Our target was a cold-shock domain (CSD) protein: MARTEGTVKWFNDEKGYGFITPDDGSPDLFVHFRAINGSGFKALKEGQRVEFEIEGGTKGPQATNVTPI

Our starting binder was a nanobody, numbered sequentially along its chain: QVQLQESGGGLVQAGGSLRLSCAASGSIDGIIFEGWYRQAPGKEREFVAGIDSDGDTTYADSVKGRFTISRDNAKNTVYLQMNSLKPEDTAVYYCAVFAAEDDDDDDDDGLVDIYWGQGTQVTVSS

Folding the sequences together gives this model.
């Protein structure tokens, strides 16, 4: 599955979700904290650069395998 | 079983307005976000607008300032008011509810459940 780069549009660390704007102009994409790679408290910040995969199946569209870069 | 039912679609002239409704039957535990998506032929389903339980709203840049999402908790209904419609808004509009329940097994890839309506067609003629 191809990795896509983008920028966090916003993320609410108390609610545990937000949206990512992909670099290629494709639609804004929902991201849940459980899809963020790493350990401990998983959160993102507005403007943060990320690499991710786009789920296109029955649970799509949403970002998965999200890594800050 | 939970079902989401959209209504309010139709044919409208450019510059016109429509109001979409999404009524839920049944109950969904763990709702975190509710919203509207749209899909035009040959294109990806794209996010349009969303609202959470606190009333915080998010809009795609292409609709911001023209569309307004709202929720009537007493009716368990989410609305999308669409003003200043353009031919580019032509699509099937889907109601969506995002839910994260604590009953997931170990095979969860970090994705939440999304419940979809059947869709309502909006056609904007020039």
């Amino acid at each position: 599955m191809a990795r896509t780069e983008g920028t966090v549009k916003w993320f609410n660390d108390e609610k545990g979700y937000g949206f990512i704007t992909p670099d290629d102009g494709s639609p804004d994409l929902f991201v849940h904290f459980r899809a963020i790679n790493g350990s401990g408290f998983k959160a993102l910040k507005e403007g943060q650069r990320v690499e991710f995969e786009i789920e296109g199946g029955t649970k799509g569209p949403q970002a998965t395998n999200v890594t800050p870069i | 079983q939970v079902q989401l039912q959209e209504s309010g679609g139709g044919l409208v002239q450019a510059g016109g307005s429509l109001r979409l409704s999404c009524a839920a039957s049944g109950s969904i535990d763990g709702i975190i976000f509710e919203g509207w998506y749209r899909q035009a032929p040959g294109k990806e389903r794209e996010f349009v607008a969303g609202i959470d339980s606190d009333g915080d709203t998010t809009y795609a840049d292409s609709v911001k300032g023209r569309f307004t999402i709202s929720r009537d908790n007493a009716k368990n209904t989410v609305y999308l008011q669409m003003n200043s419609l353009k031919p580019e808004d032509t699509a099937v509009y889907y109601c969506a509810v995002f839910a994260a329940e604590d009953d997931d097994d170990d095979d969860d890839d970090g994705l939440v459940d999304i419940y979809w309506g059947q869709g309502t067609q909006v056609t904007v003629s020039s």

The site was a face of the target's strands, displaying the aromatic residues W10, Y17, F19, F30 and H32. Around them lay the lysines K9, K15 and K59, along with R34, E55 and the stretch from G60 to N65. Every structure and binding outcome here came from computed models, with nothing measured. Each mutant was built from the best binder up to that point, which I'll call the parent sequence, and compared with it.

We began with D to L at position 108, in the binder's CDR3, where the aspartate had no steady contact with the target. The predicted hold was neither tighter nor looser. Leucine found no steady partner either, which probably explains the indifference, and the parent sequence stayed.

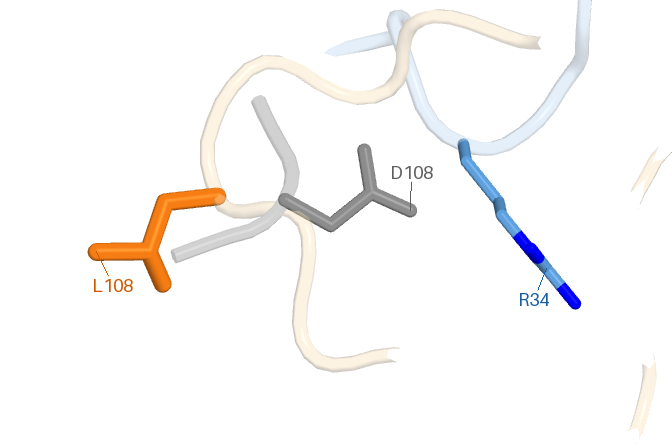
D to L at position 108 near target R34, with the old side chain gray, the new one orange and target residues blue. Here and below, any dashes link polar atoms that lie close in one sampled model; the description keeps to bonds found in a majority of the models.

Next came F to L at position 33, in CDR1, where the phenylalanine rested against the target's Y17 and F19. The modelled grip tightened, and this mutant became the parent sequence. Leucine kept those partners and also reached target F30. A smaller, more flexible hydrophobic side chain may have settled among the rings more easily.

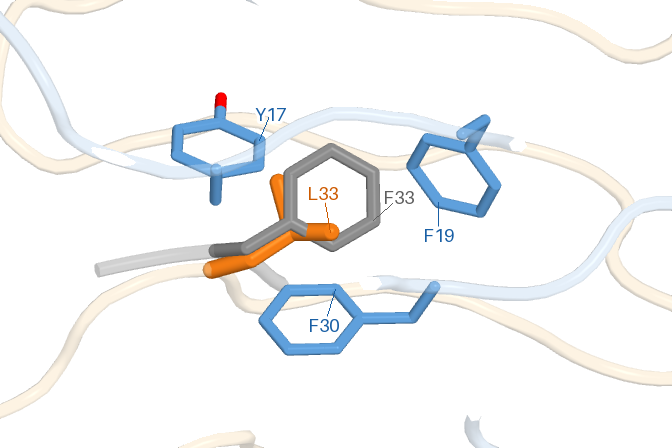
F to L at position 33, with target Y17, F19 and F30.

Then we had D to Y at position 52, in CDR2. This aspartate formed a salt bridge with target K15 and a hydrogen bond with target Y17. Predicted affinity fell far below that of the parent sequence, and the model could not place the binder reliably. Tyrosine presumably brought too much bulk while removing the charge that suited the lysine.

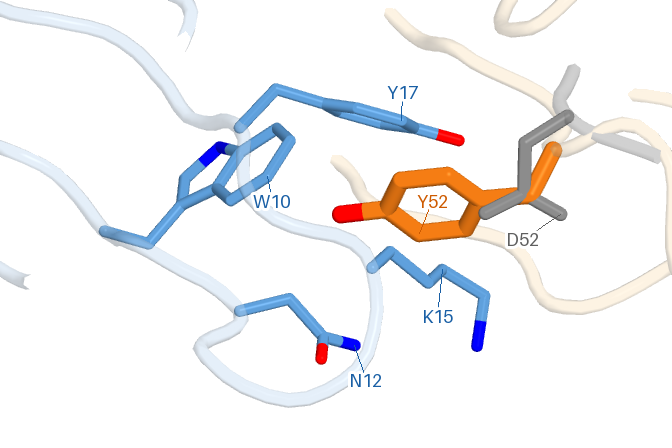
D to Y at position 52, with target W10, N12, K15 and Y17.

Back in CDR3, the mutation was L to A at position 111, whose leucine lay against the target's E55, K59, Q62 and T64. The computed hold was tighter, and we carried the alanine forward. It only grazed the target, while binder I32 gained contact with target H32. Perhaps a large hydrophobic group had crowded this polar patch.

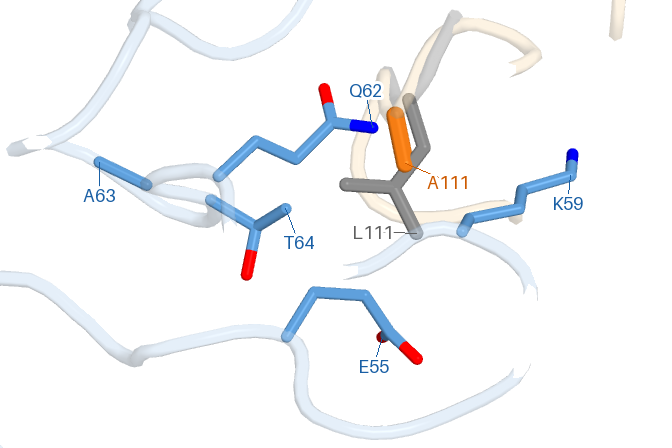
L to A at position 111, with target E55, K59, Q62 and T64.

The next mutant combined L to F at position 33, D to E at 102 and D to N at 113. L33 touched the target's Y17, F19 and F30, D102 had no steady partner, and D113 paired with target K59. The predicted grip loosened. F33 met the same rings, E102 stayed free, and N113 merely brushed K59. Either the returning phenylalanine or the missing salt bridge could have been responsible.

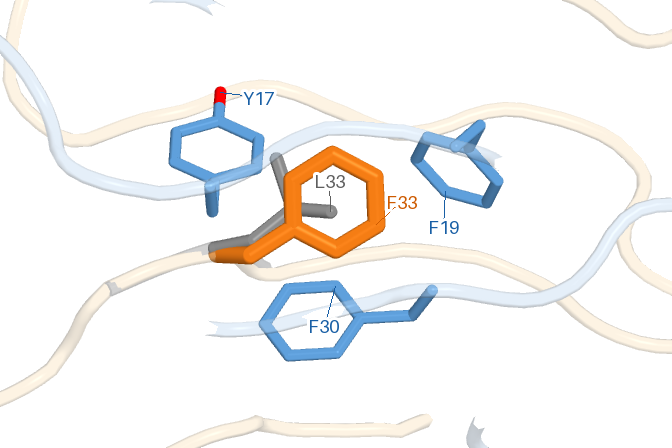
L to F at position 33, with target Y17, F19 and F30.

We moved to I to V at position 114, a CDR3 residue lying against the target's K59 and G60. Expected affinity roughly matched the parent sequence, which we kept. Valine retained K59 but lost G60, suggesting that the extra reach contributed little.

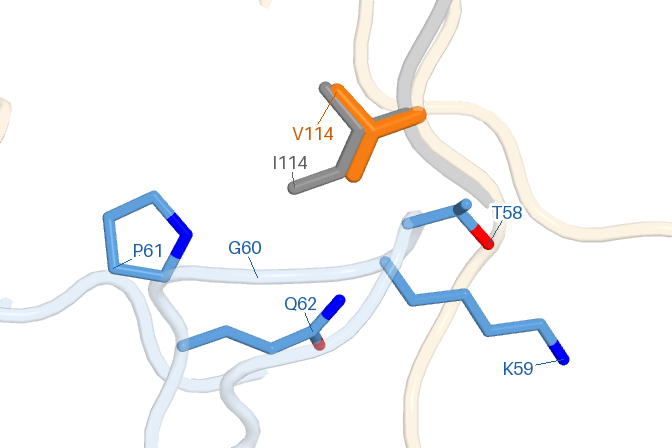
I to V at position 114, with target K59, G60, P61 and Q62.

In CDR2, we had T to F at position 58, where threonine touched the target's W10 and F19. The modelled hold was about the same, so threonine stayed. The new ring met target W10, K15 and Y17 but left F19, apparently an even trade.

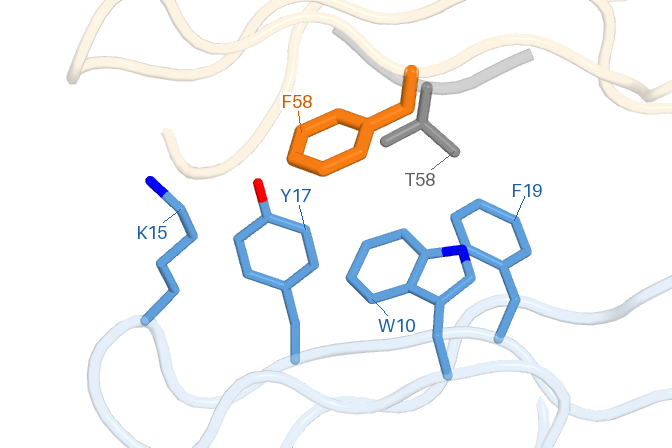
T to F at position 58, with target W10, K15, Y17 and F19.

Then came D to N at position 54, F to G at 98 and A to E at 100. D54 formed a salt bridge with target K15, while in CDR3, F98 leaned on target F30 and A100 grazed target R34. The predicted grip loosened sharply, and no dependable binding arrangement emerged. Losing a charge pair and an aromatic contact together could explain that, though I couldn't separate the effects of these mutations.

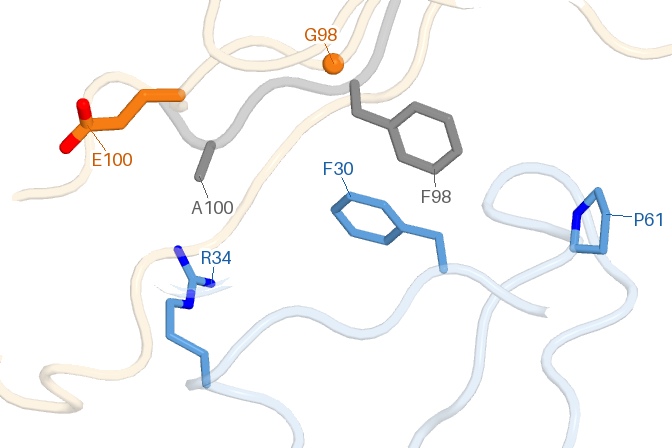
F to G at position 98 and A to E at 100, laid onto the parent sequence's pose, with target F30, R34 and P61.

Another mutant carried L to R at position 33, D to P at 104 and A to L at 111. L33 sat among the target's aromatic rings, D104 skimmed target R34, and A111 lightly touched the polar patch. Computed affinity dropped far below the parent sequence's. R33 met target W10, Y17 and F19 but not F30, P104 had no steady partner, and L111 pressed against target E55, K59 and Q62. Binder F47 also lost target F19. A charge among the rings and renewed bulk at 111 were both plausible costs.

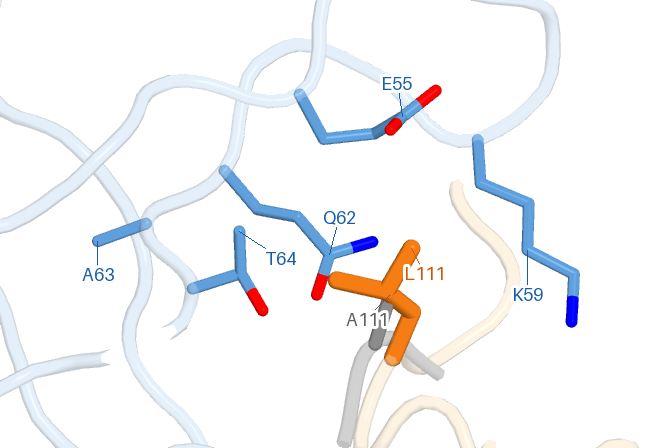
A to L at position 111, with target E55, K59, Q62 and T64.

We followed with L to A at position 33, D to S at 56 and D to S at 104. Besides the L33 and D104 contacts I just described, this involved a salt bridge from D56, in CDR2, to target K15. The predicted hold was much looser, with no trustworthy placement of the binder. Alanine may have been too short to reach the rings, and serine could not replace the charge facing K15.

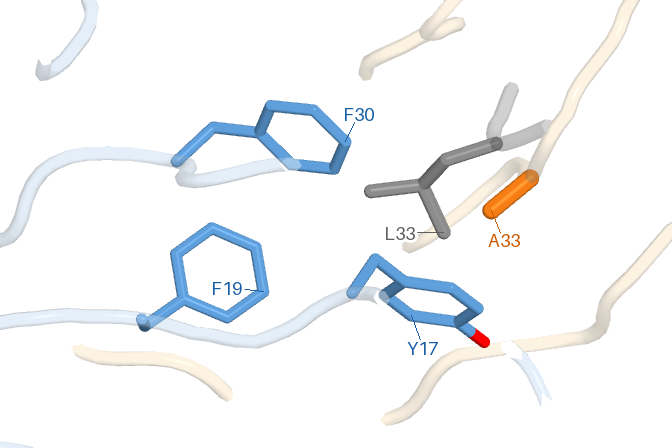
L to A at position 33, with target Y17, F19 and F30.

Within CDR3, we then had F to L at position 98, D to G at 109 and I to A at 114. F98 contacted target F30, I114 contacted target K59 and G60, and D109 touched target T64 while sitting near the like charge of target E55. The modelled grip tightened, making this the parent sequence. L98 kept F30, A114 kept K59, and G109 formed backbone-to-backbone hydrogen bonds with target R34 and N65. Glycine may have relieved repulsion and let the loop approach, but no mutant tested it alone.

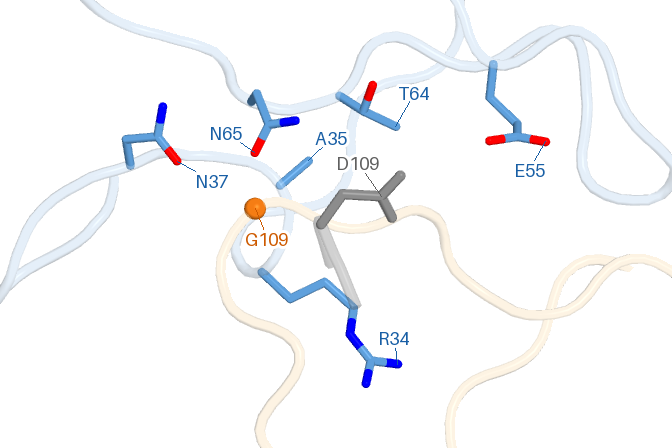
D to G at position 109, with target R34, E55, T64 and N65.

Next were L to P at position 33, D to Q at 56 and G to L at 109. L33 now touched target Y17 and F30, D56 paired with target K15, and G109 made those backbone bonds. Predicted affinity decreased steeply relative to the parent sequence. P33 and L109 had no steady contacts, Q56 lay against target W10, and the binder's D52 and D61 lost their salt bridges to target K15 and K9. The disturbance seemed to spread across the interface.

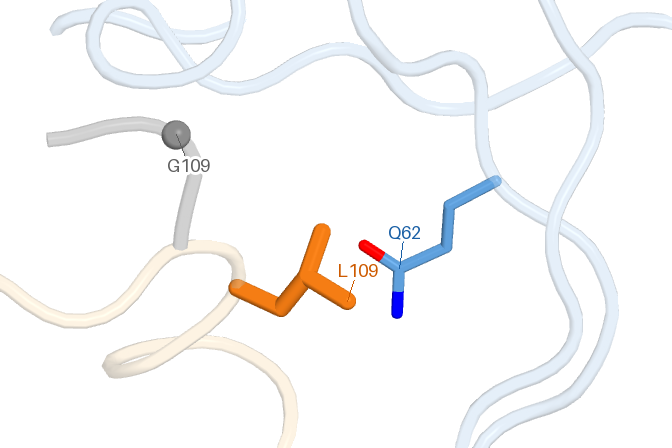
G to L at position 109, with the old binder laid onto the new pose and target Q62 drawn.

We then saw A to L at position 111 on its own. In this parent sequence, alanine nestled against the target's E55, K59 and Q62. The expected hold was looser. Leucine added contact with target T64 and a backbone hydrogen bond to target R34, yet binder G109 lost its bond to target N65. So added contacts were no guarantee, and the bulk probably shifted the loop.

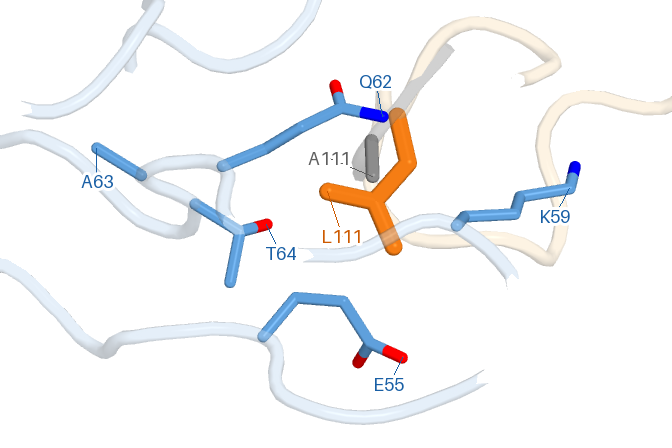
A to L at position 111, with target E55, K59, Q62 and T64.

Then came L to F at position 33, D to N at 56 and A to T at 111, whose original residues faced the target's rings, K15 and polar patch, respectively. The computed grip was greatly loosened. F33 added target F19, T111 lost target K59, and N56 had no steady partner. Binder D52 also lost its salt bridge with K15. Weakened charge pairing was one likely cause, confounded by the larger side chains at 33 and 111.

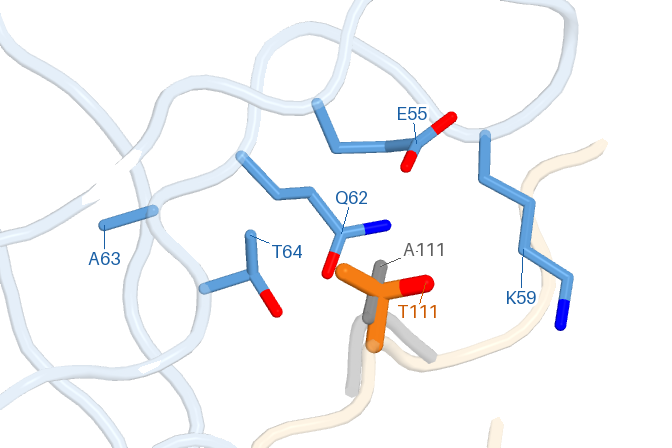
A to T at position 111, with target E55, K59, Q62 and T64.

The following mutant had T to F at position 58, L to Y at 98 and A to V at 111. Binder T58 touched target W10 and F19, L98 touched target F30, and A111 touched target E55, K59 and Q62. Predicted affinity decreased relative to the parent sequence. F58 exchanged F19 for Y17, Y98 added a hydrogen bond to the backbone of target P61, and V111 exchanged K59 for T64. Since F58 had been neutral earlier, I suspected bulk at 98 or 111.

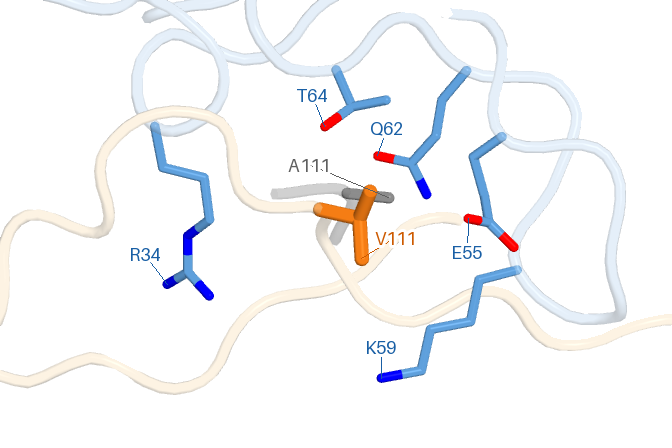
A to V at position 111, with target R34, E55, K59, Q62 and T64.

We also had D to P at position 108, where aspartate now just brushed target N65. The modelled hold was essentially unchanged, and the parent sequence stayed. Proline only skimmed target R34 and N65, so this position again seemed peripheral.

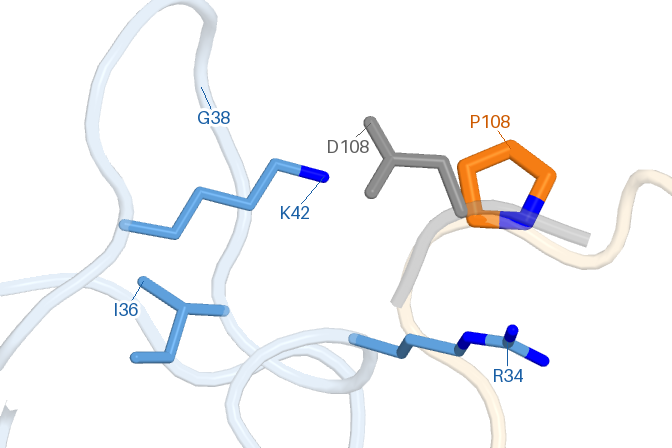
D to P at position 108, with target R34, I36, G38 and K42.

The best design therefore carried F to L at positions 33 and 98, D to G at 109, L to A at 111 and I to A at 114. It had a confidently modelled interface and was predicted to bind far better than the starting nanobody.

Its sequence was: QVQLQESGGGLVQAGGSLRLSCAASGSIDGIILEGWYRQAPGKEREFVAGIDSDGDTTYADSVKGRFTISRDNAKNTVYLQMNSLKPEDTAVYYCAVLAAEDDDDDDDGGAVDAYWGQGTQVTVSS

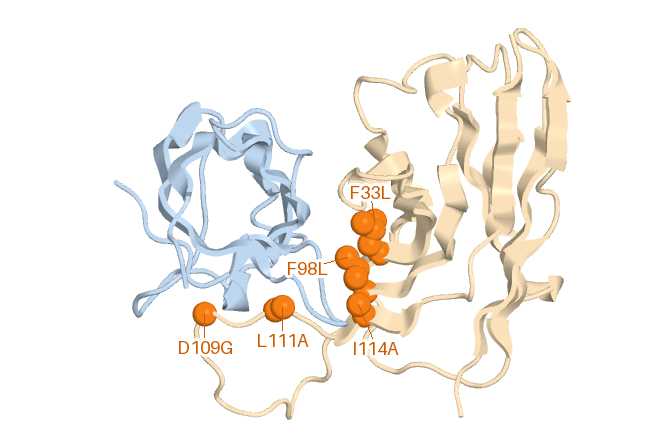
The final complex, with the target pale blue, the binder pale orange and side chains that differ from the start as orange spheres.

So what did this target want? On its aromatic face, the predictions favored medium-sized hydrophobic side chains, especially leucine at binder position 33, accompanied by I32, L98 and V112. Its lysines were met by acids: the binder's D52, D54 and D56 at K15, D61 at K9, and D113 at K59. Binder F47 and T58 covered target F19, while framework residues including Y37 and W116 rested on target P61.

Along the polar patch, the predictions favored small CDR3 residues, most clearly alanine at 111, with G109 and A114 supported only as part of a combination. Positions 58 and 108 tolerated the replacements tried singly. The predictions argued against tyrosine at 52 and bulk at 111. Less directly, because those mutations came in groups, they also argued against removing the other acids facing K15, or putting arginine, alanine or proline at 33.